# Shaping a minibinder for a Mor transcription activator domain-containing protein

Target, a Mor transcription activator domain-containing protein from Clostridiaceae: MASIPFYEVKEVIGEEAAQKMMEAFPCTNIYIPNRMPEFPDNETRNQYIKNLFFNSAKSVNEIADRFGLSIDRVRKIINE

Starting minibinder, 77 residues: MSAVEKFLLSLSNAQLRMFFNNVKNLVKSDPKYAKFRGSVKSVQNMMIDVFEGDSPSEKDRRDLAARFAKLVEGIMQ

Folding the sequences together gives this model.
């Protein structure tokens, strides 16, 4: 796994954002995903999915399409 | 048709699901109602089937209300 110097991060996001990042997460390793996660973990995502079905009246099909999940996976999540 | 069933049929699809979620949480949280957990799962399975698509059939909606009404009536006893 390659690492990058923090100077390169600063060049991309700017001085102000880099300073905030350093203050929030000093001396840590951070995974940079290839797309922006909408949720911090699957458990949080799954709770949001249940909420969409029960409280926002979204269909299983709508939820599956929105989250890129199979219908069967969404059904299992709602039923958990 | 029972009064509970008529009430459930009067609800919108959104209201029905919200009301079910409240019943599910009651049965989950209160040991007095633990005997209804199987019935809650049965109604939930049917609800997931009925609302898989955007436009549930009138028959599916009526069948769901009938099963859910039996659960509610049992709890009210």

The site is largely helical. The target offers an aromatic pair, Phe53 and Phe54, a loop from Ala57 to Ser59 leading into Val60 and Asn61, and a helical face bearing Arg75, Ile78 and Asn79. The binder meets these with helix 2, helix 3 and the following loop.

All structures and binding effects here are computed estimates, untested by experiment. Each design is compared with the baseline, the best design so far, and its mutations are kept only where stated. Residues belong to the binder unless marked as the target's.

## Helix 3 and the adjoining loop

Q: Quick check on phenylalanine 51 to isoleucine: predicted gain, loss, or wash?

A: A large loss. Phe51, in helix 3, rests against target Phe53 and shares a backbone hydrogen bond with target Val60. With isoleucine, no reliable complex emerges. A beta-branched side chain may fit here less well than a flat one.

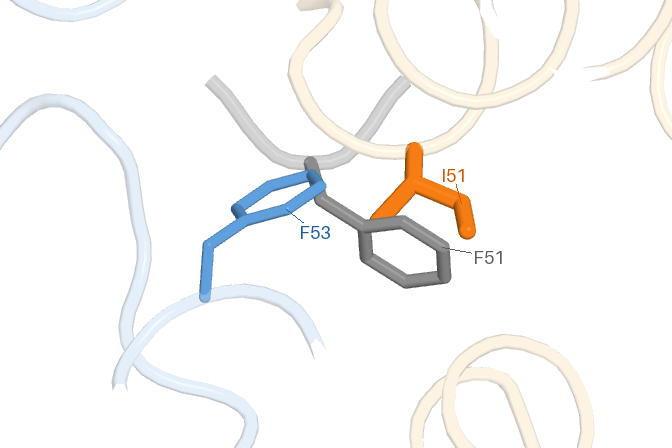
Phenylalanine 51 to isoleucine beside target Phe53, with the old side chain gray, the new one orange and the target blue. Throughout, dashed lines are the polar contacts of just the one model drawn; a bond that most other predictions lack is treated as absent in the text.

Q: Is weaker binding expected from glutamate 52 to isoleucine?

A: No, better binding is predicted, and this becomes the baseline. The loop residue gives up a salt bridge to target Arg75 and contact with target Ile71, but keeps its backbone hydrogen bonds to target Val60 and Asn61. A nonpolar side chain plausibly makes a better neighbor for that valine.

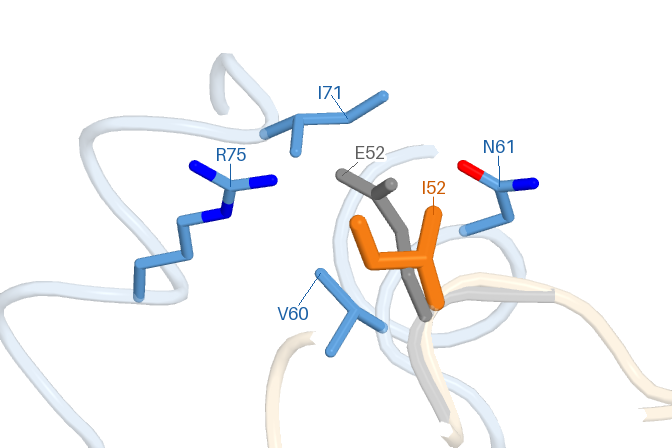
Glutamate 52 to isoleucine, with target Val60, Asn61, Ile71 and Arg75.

Q: Is predicted binding tighter or looser after glutamine 44 to alanine plus isoleucine 48 to valine?

A: Much looser, with no dependable placement. In helix 3, Gln44 touches target Phe54 and hydrogen-bonds to target Ile78 and Asn79, while Ile48 nestles among target Phe53, Arg75 and Ile78. Shortening both probably leaves gaps, though their effects cannot be separated.

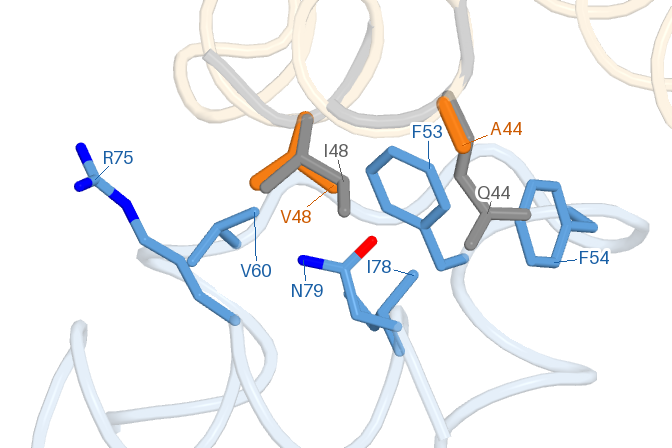
Glutamine 44 to alanine and isoleucine 48 to valine, overlaid on the baseline pose near target Phe53, Phe54, Ile78 and Asn79.

Q: What's the likely effect of isoleucine 52 to histidine?

A: A predicted loss. The backbone pairing survives, but the side chain trades packing against target Val60 for target Asn61 and Ile71. The polar ring seems a poorer fit than isoleucine.

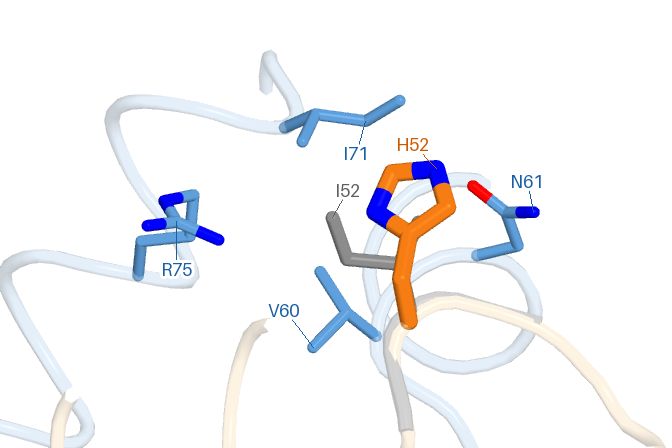
Isoleucine 52 to histidine, with target Val60, Asn61 and Ile71.

Q: Is the design with valine 4 to isoleucine and isoleucine 52 to alanine predicted to bind less well than the baseline?

A: Yes, as modeled. Position 4, in helix 1, has no lasting target contact either way. Ala52 keeps the backbone bonds but loses the packing against target Val60, making it the likelier cause.

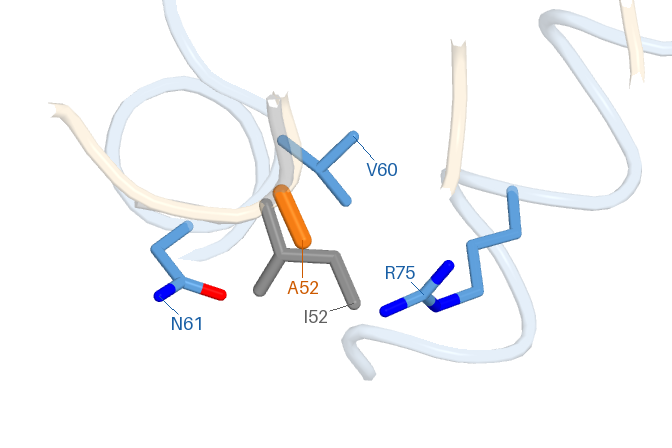
Isoleucine 52 to alanine, with target Val60, Asn61 and Arg75.

## The target's aromatic pair and helical face

Q: Predict the consequence of phenylalanine 20 to glutamine plus phenylalanine 51 to leucine.

A: Far weaker engagement is expected, as the binder finds no convincing position. Phe20, in helix 2, lies against target Phe54, and Phe51 against target Phe53. Both aromatic pairings are removed together, so either mutation could be responsible.

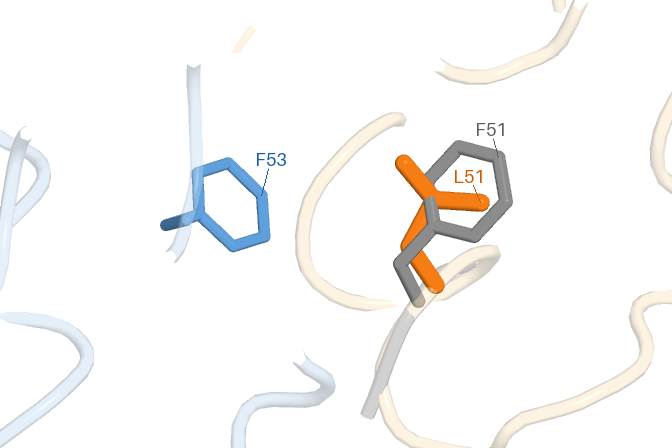
Phenylalanine 51 to leucine beside target Phe53.

Q: Aspartate 49 to glutamine: gain, loss, or wash?

A: A predicted wash, so Asp49 stays. Its salt bridge from helix 3 to target Arg75 becomes a hydrogen bond, suggesting that a neutral polar partner serves about as well as a charged one.

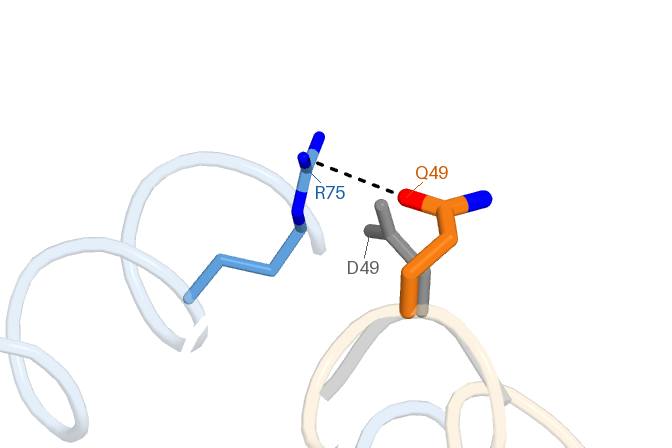
Aspartate 49 to glutamine beside target Arg75.

Q: Is weaker binding predicted for glutamine 44 to asparagine plus phenylalanine 51 to asparagine?

A: No, better binding is expected, and both join the baseline. Asn44 leaves target Phe54 but still hydrogen-bonds to target Asn79. Asn51 preserves the contacts with target Phe53 and Val60. Elsewhere, Lys24 gains a hydrogen bond to the target's backbone, while Lys41 and Ile52 each lose one.

Neither mutation can be credited alone. Still, position 51 evidently need not be aromatic: a flat amide may sit against target Phe53 more comfortably than isoleucine or leucine.

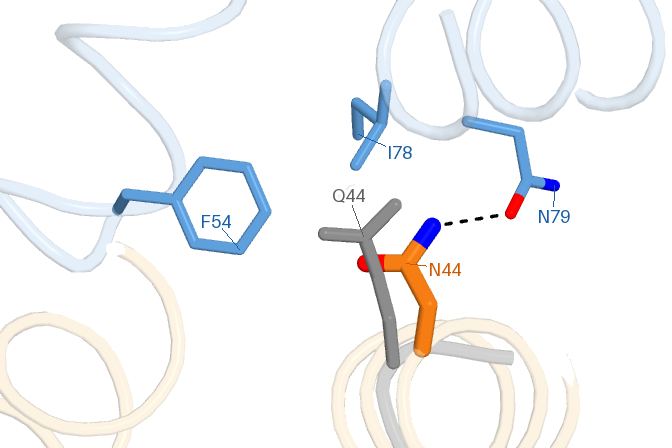
Glutamine 44 to asparagine, with target Phe54, Ile78 and Asn79.

## Helix 2 and the target's loop

Q: Tighter or looser after arginine 17 to leucine plus asparagine 44 to tyrosine?

A: Much looser by prediction, with no trustworthy complex. Arg17, in helix 2, hydrogen-bonds to the backbone of target Phe53, Ala57 and Lys58 while lying against the aromatic pair. Leucine's side chain cannot make those bonds, and the bulky Tyr44 may add trouble near target Asn79.

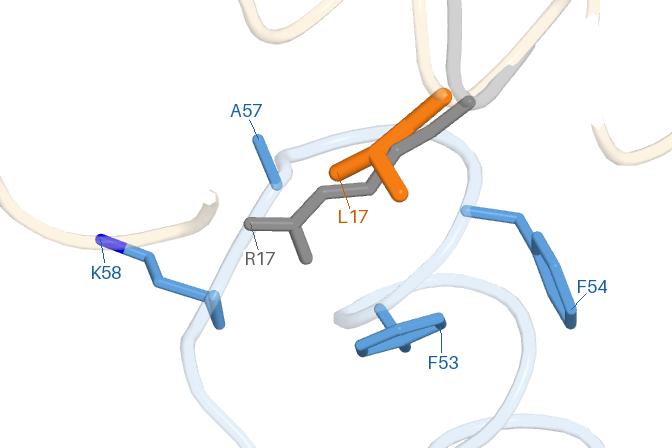
Arginine 17 to leucine, with target Phe53, Phe54, Ala57 and Lys58.

Q: What's the likely effect of combining asparagine 13 to aspartate, alanine 14 to methionine and serine 39 to alanine?

A: A predicted gain, and all three are carried forward. In helix 2, Met14 settles against target Ala57, which Ala14 only brushes. Asp13 grazes the same residue, and Ala39, in helix 3, makes no steady contact. Methionine's longer nonpolar reach is a plausible explanation, though this design does not isolate it.

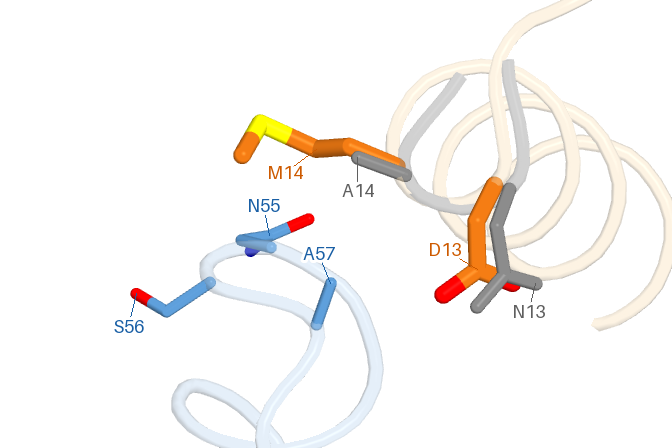
Asparagine 13 to aspartate and alanine 14 to methionine, with target Asn55, Ser56 and Ala57.

Q: Is the arginine 17 to tryptophan design expected to bind less well than the baseline?

A: Yes, far less well in the prediction, which yields no settled arrangement. Tryptophan offers ample packing surface but probably cannot reproduce arginine's fan of hydrogen bonds to the target's backbone carbonyls.

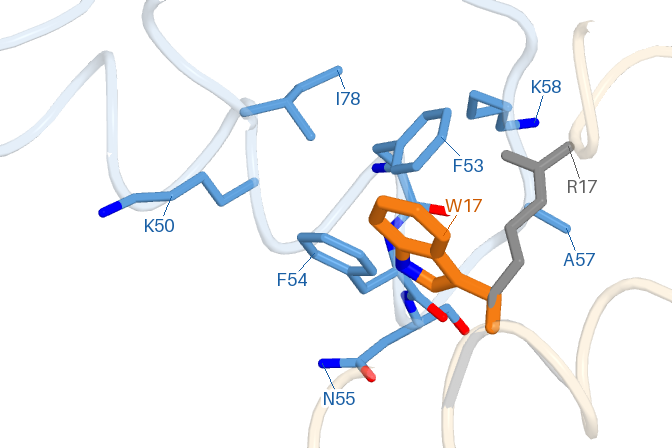
Arginine 17 to tryptophan, overlaid on the baseline pose near target Phe53, Phe54, Ala57 and Lys58.

Q: Predict the consequence of arginine 17 to glutamate, methionine 47 to alanine and glycine 53 to leucine together.

A: Much weaker engagement is predicted, with the binder's placement uncertain. Glu17 would face target carbonyls with a negative charge, and Ala47 would shorten a helix 3 side chain that touches target Phe53. Gly53, in the loop, only skims target Ser59 and Asn61. Any of the mutations could contribute.

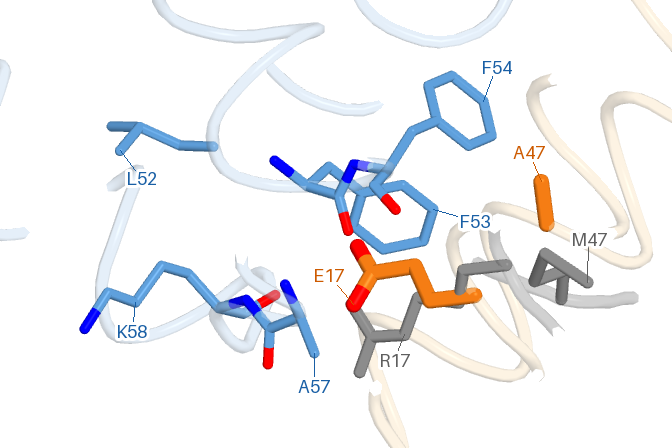
Arginine 17 to glutamate and methionine 47 to alanine, overlaid on the baseline pose near target Phe53, Phe54, Ala57 and Lys58.

## Around target Asn79 and Phe54

Q: Quick check on asparagine 45 to arginine: gain, loss, or wash?

A: A predicted loss. Asn45, in helix 3, hydrogen-bonds to target Asn79, whereas arginine hardly meets it. Ile48 gains packing there, but Asn44 loses it. The short amide seems better matched to this distance.

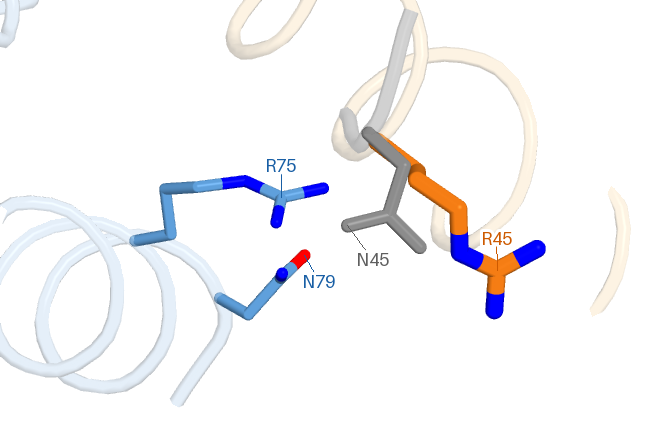
Asparagine 45 to arginine, with target Arg75 and Asn79.

Q: Is weaker binding expected from arginine 17 to glutamate, asparagine 21 to tryptophan and isoleucine 48 to tryptophan?

A: Yes, much weaker binding is predicted, and no credible complex forms. Besides removing arginine's hydrogen bonds, the design puts large rings where Asn21 meets target Phe54 and Ile48 meets target Phe53, Arg75 and Ile78. Crowding is possible but unproven.

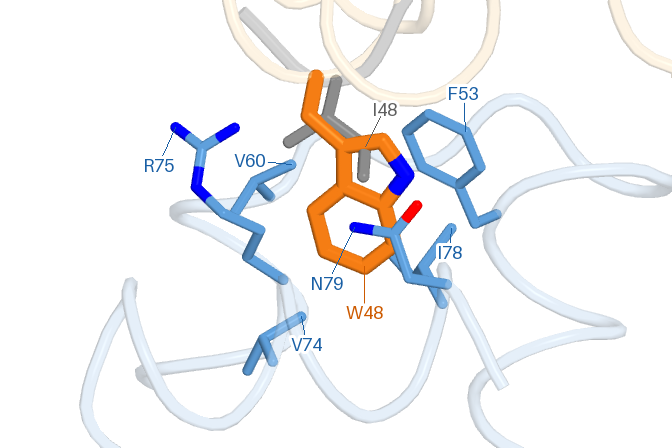
Isoleucine 48 to tryptophan, overlaid on the baseline pose near target Phe53, Arg75 and Ile78.

Q: Tighter or looser after methionine 14 to asparagine, lysine 41 to leucine and asparagine 45 to lysine?

A: Much looser, as computed. Asn14 loses methionine's packing against target Ala57, and Lys45 loses the hydrogen bond to target Asn79. Position 41, in helix 3, only grazes the target either way. Losses on both helices may add up.

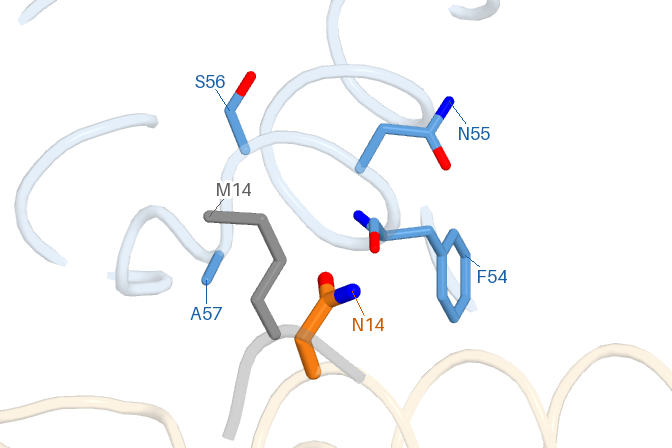
Methionine 14 to asparagine, with target Phe54, Asn55 and Ala57.

Q: What's the likely effect of asparagine 21 to valine?

A: A large predicted loss. Both side chains touch target Phe54, so the local contacts do not explain it. Lys24 loses its bond to target Ile78 and Asn44 its packing against target Asn79, perhaps because valine shifts how helix 2 sits.

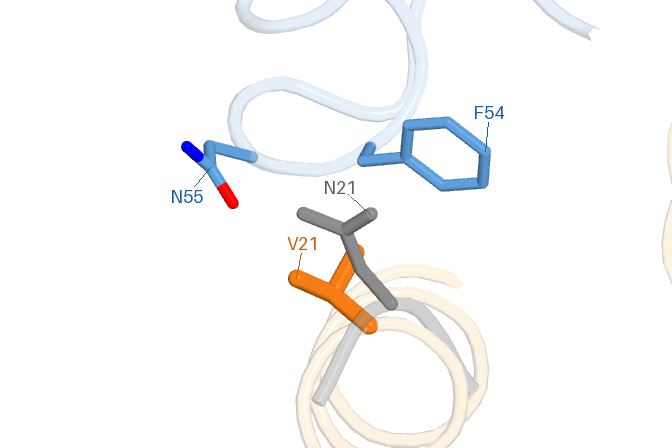
Asparagine 21 to valine, with target Phe54 and Asn55.

## The rim of the interface

Q: Is the methionine 14 to aspartate design expected to bind less well than the baseline?

A: Yes, far less well by prediction. Asp14 only brushes target Phe54 and Ala57, and new contacts from Met18 do not compensate. The short, charged side chain probably both forfeits packing and is costly to hold beside a nonpolar surface.

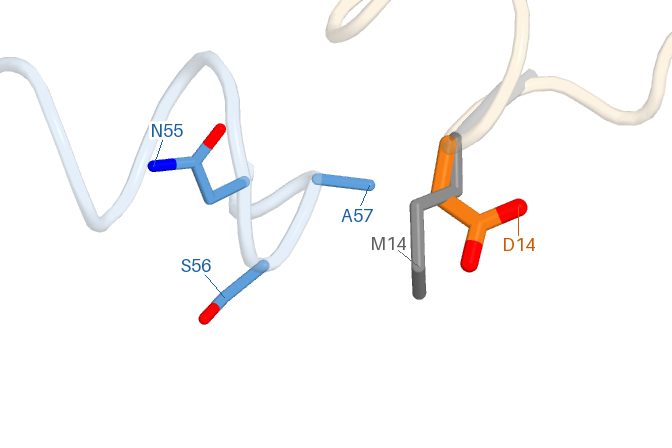
Methionine 14 to aspartate, with target Asn55, Ser56 and Ala57.

Q: Predict the consequence of aspartate 54 to glycine.

A: Stronger engagement is expected, and the mutation is kept. This loop position has no steady target contact before or after, so the cause is unclear. Elsewhere, Lys28 gains a hydrogen bond to the backbone of target Glu80, and Ile52 loses contact with target Ile71. Glycine may let the loop relax.

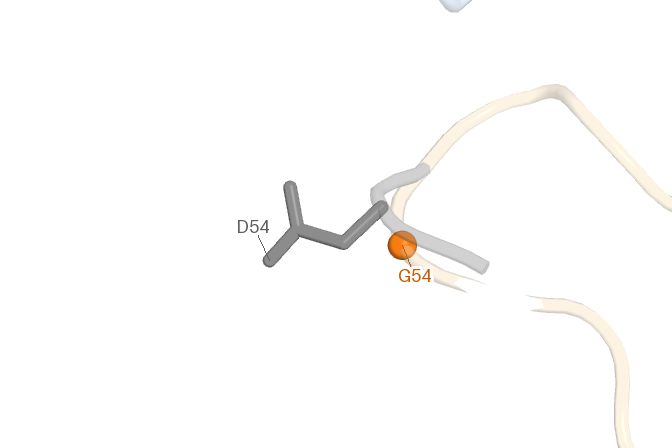
Aspartate 54 to glycine, with no target residue near enough to draw.

## The whole interface

The best design carries Asp13, Met14, Ala39, Asn44, Asn51, Ile52 and Gly54. It is predicted to bind far better than the starting design, and its interface is modeled with confidence.

Best design: MSAVEKFLLSLSDMQLRMFFNNVKNLVKSDPKYAKFRGAVKSVNNMMIDVNIGGSPSEKDRRDLAARFAKLVEGIMQ

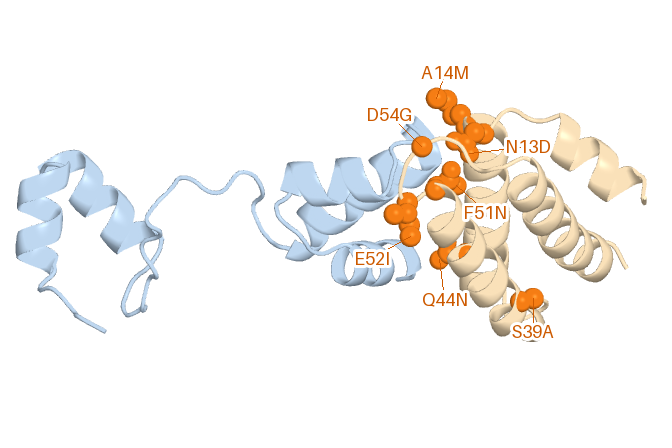
The whole complex, with the target pale blue, the binder pale orange and side chains that differ from the start as orange spheres.

On helix 2, the predictions favor arginine at 17 to hydrogen-bond with the target's backbone, a long nonpolar residue at 14 against target Ala57, and asparagine at 21 beside target Phe54. Phe20, Met47 and Ile48 supply hydrophobic packing around the aromatic pair and seem worth keeping, although none is mutated alone.

On helix 3, the predictions favor short amides at 44 and 45 facing target Asn79, a flat side chain at 51, and either aspartate or glutamine at 49. In the loop, they favor isoleucine at 52, its backbone paired with target Asn61, and glycine at 54.

They argue against replacing Arg17, and against short polar residues at 14, valine at 21, long positive side chains at 45, and branched aliphatic ones at 51.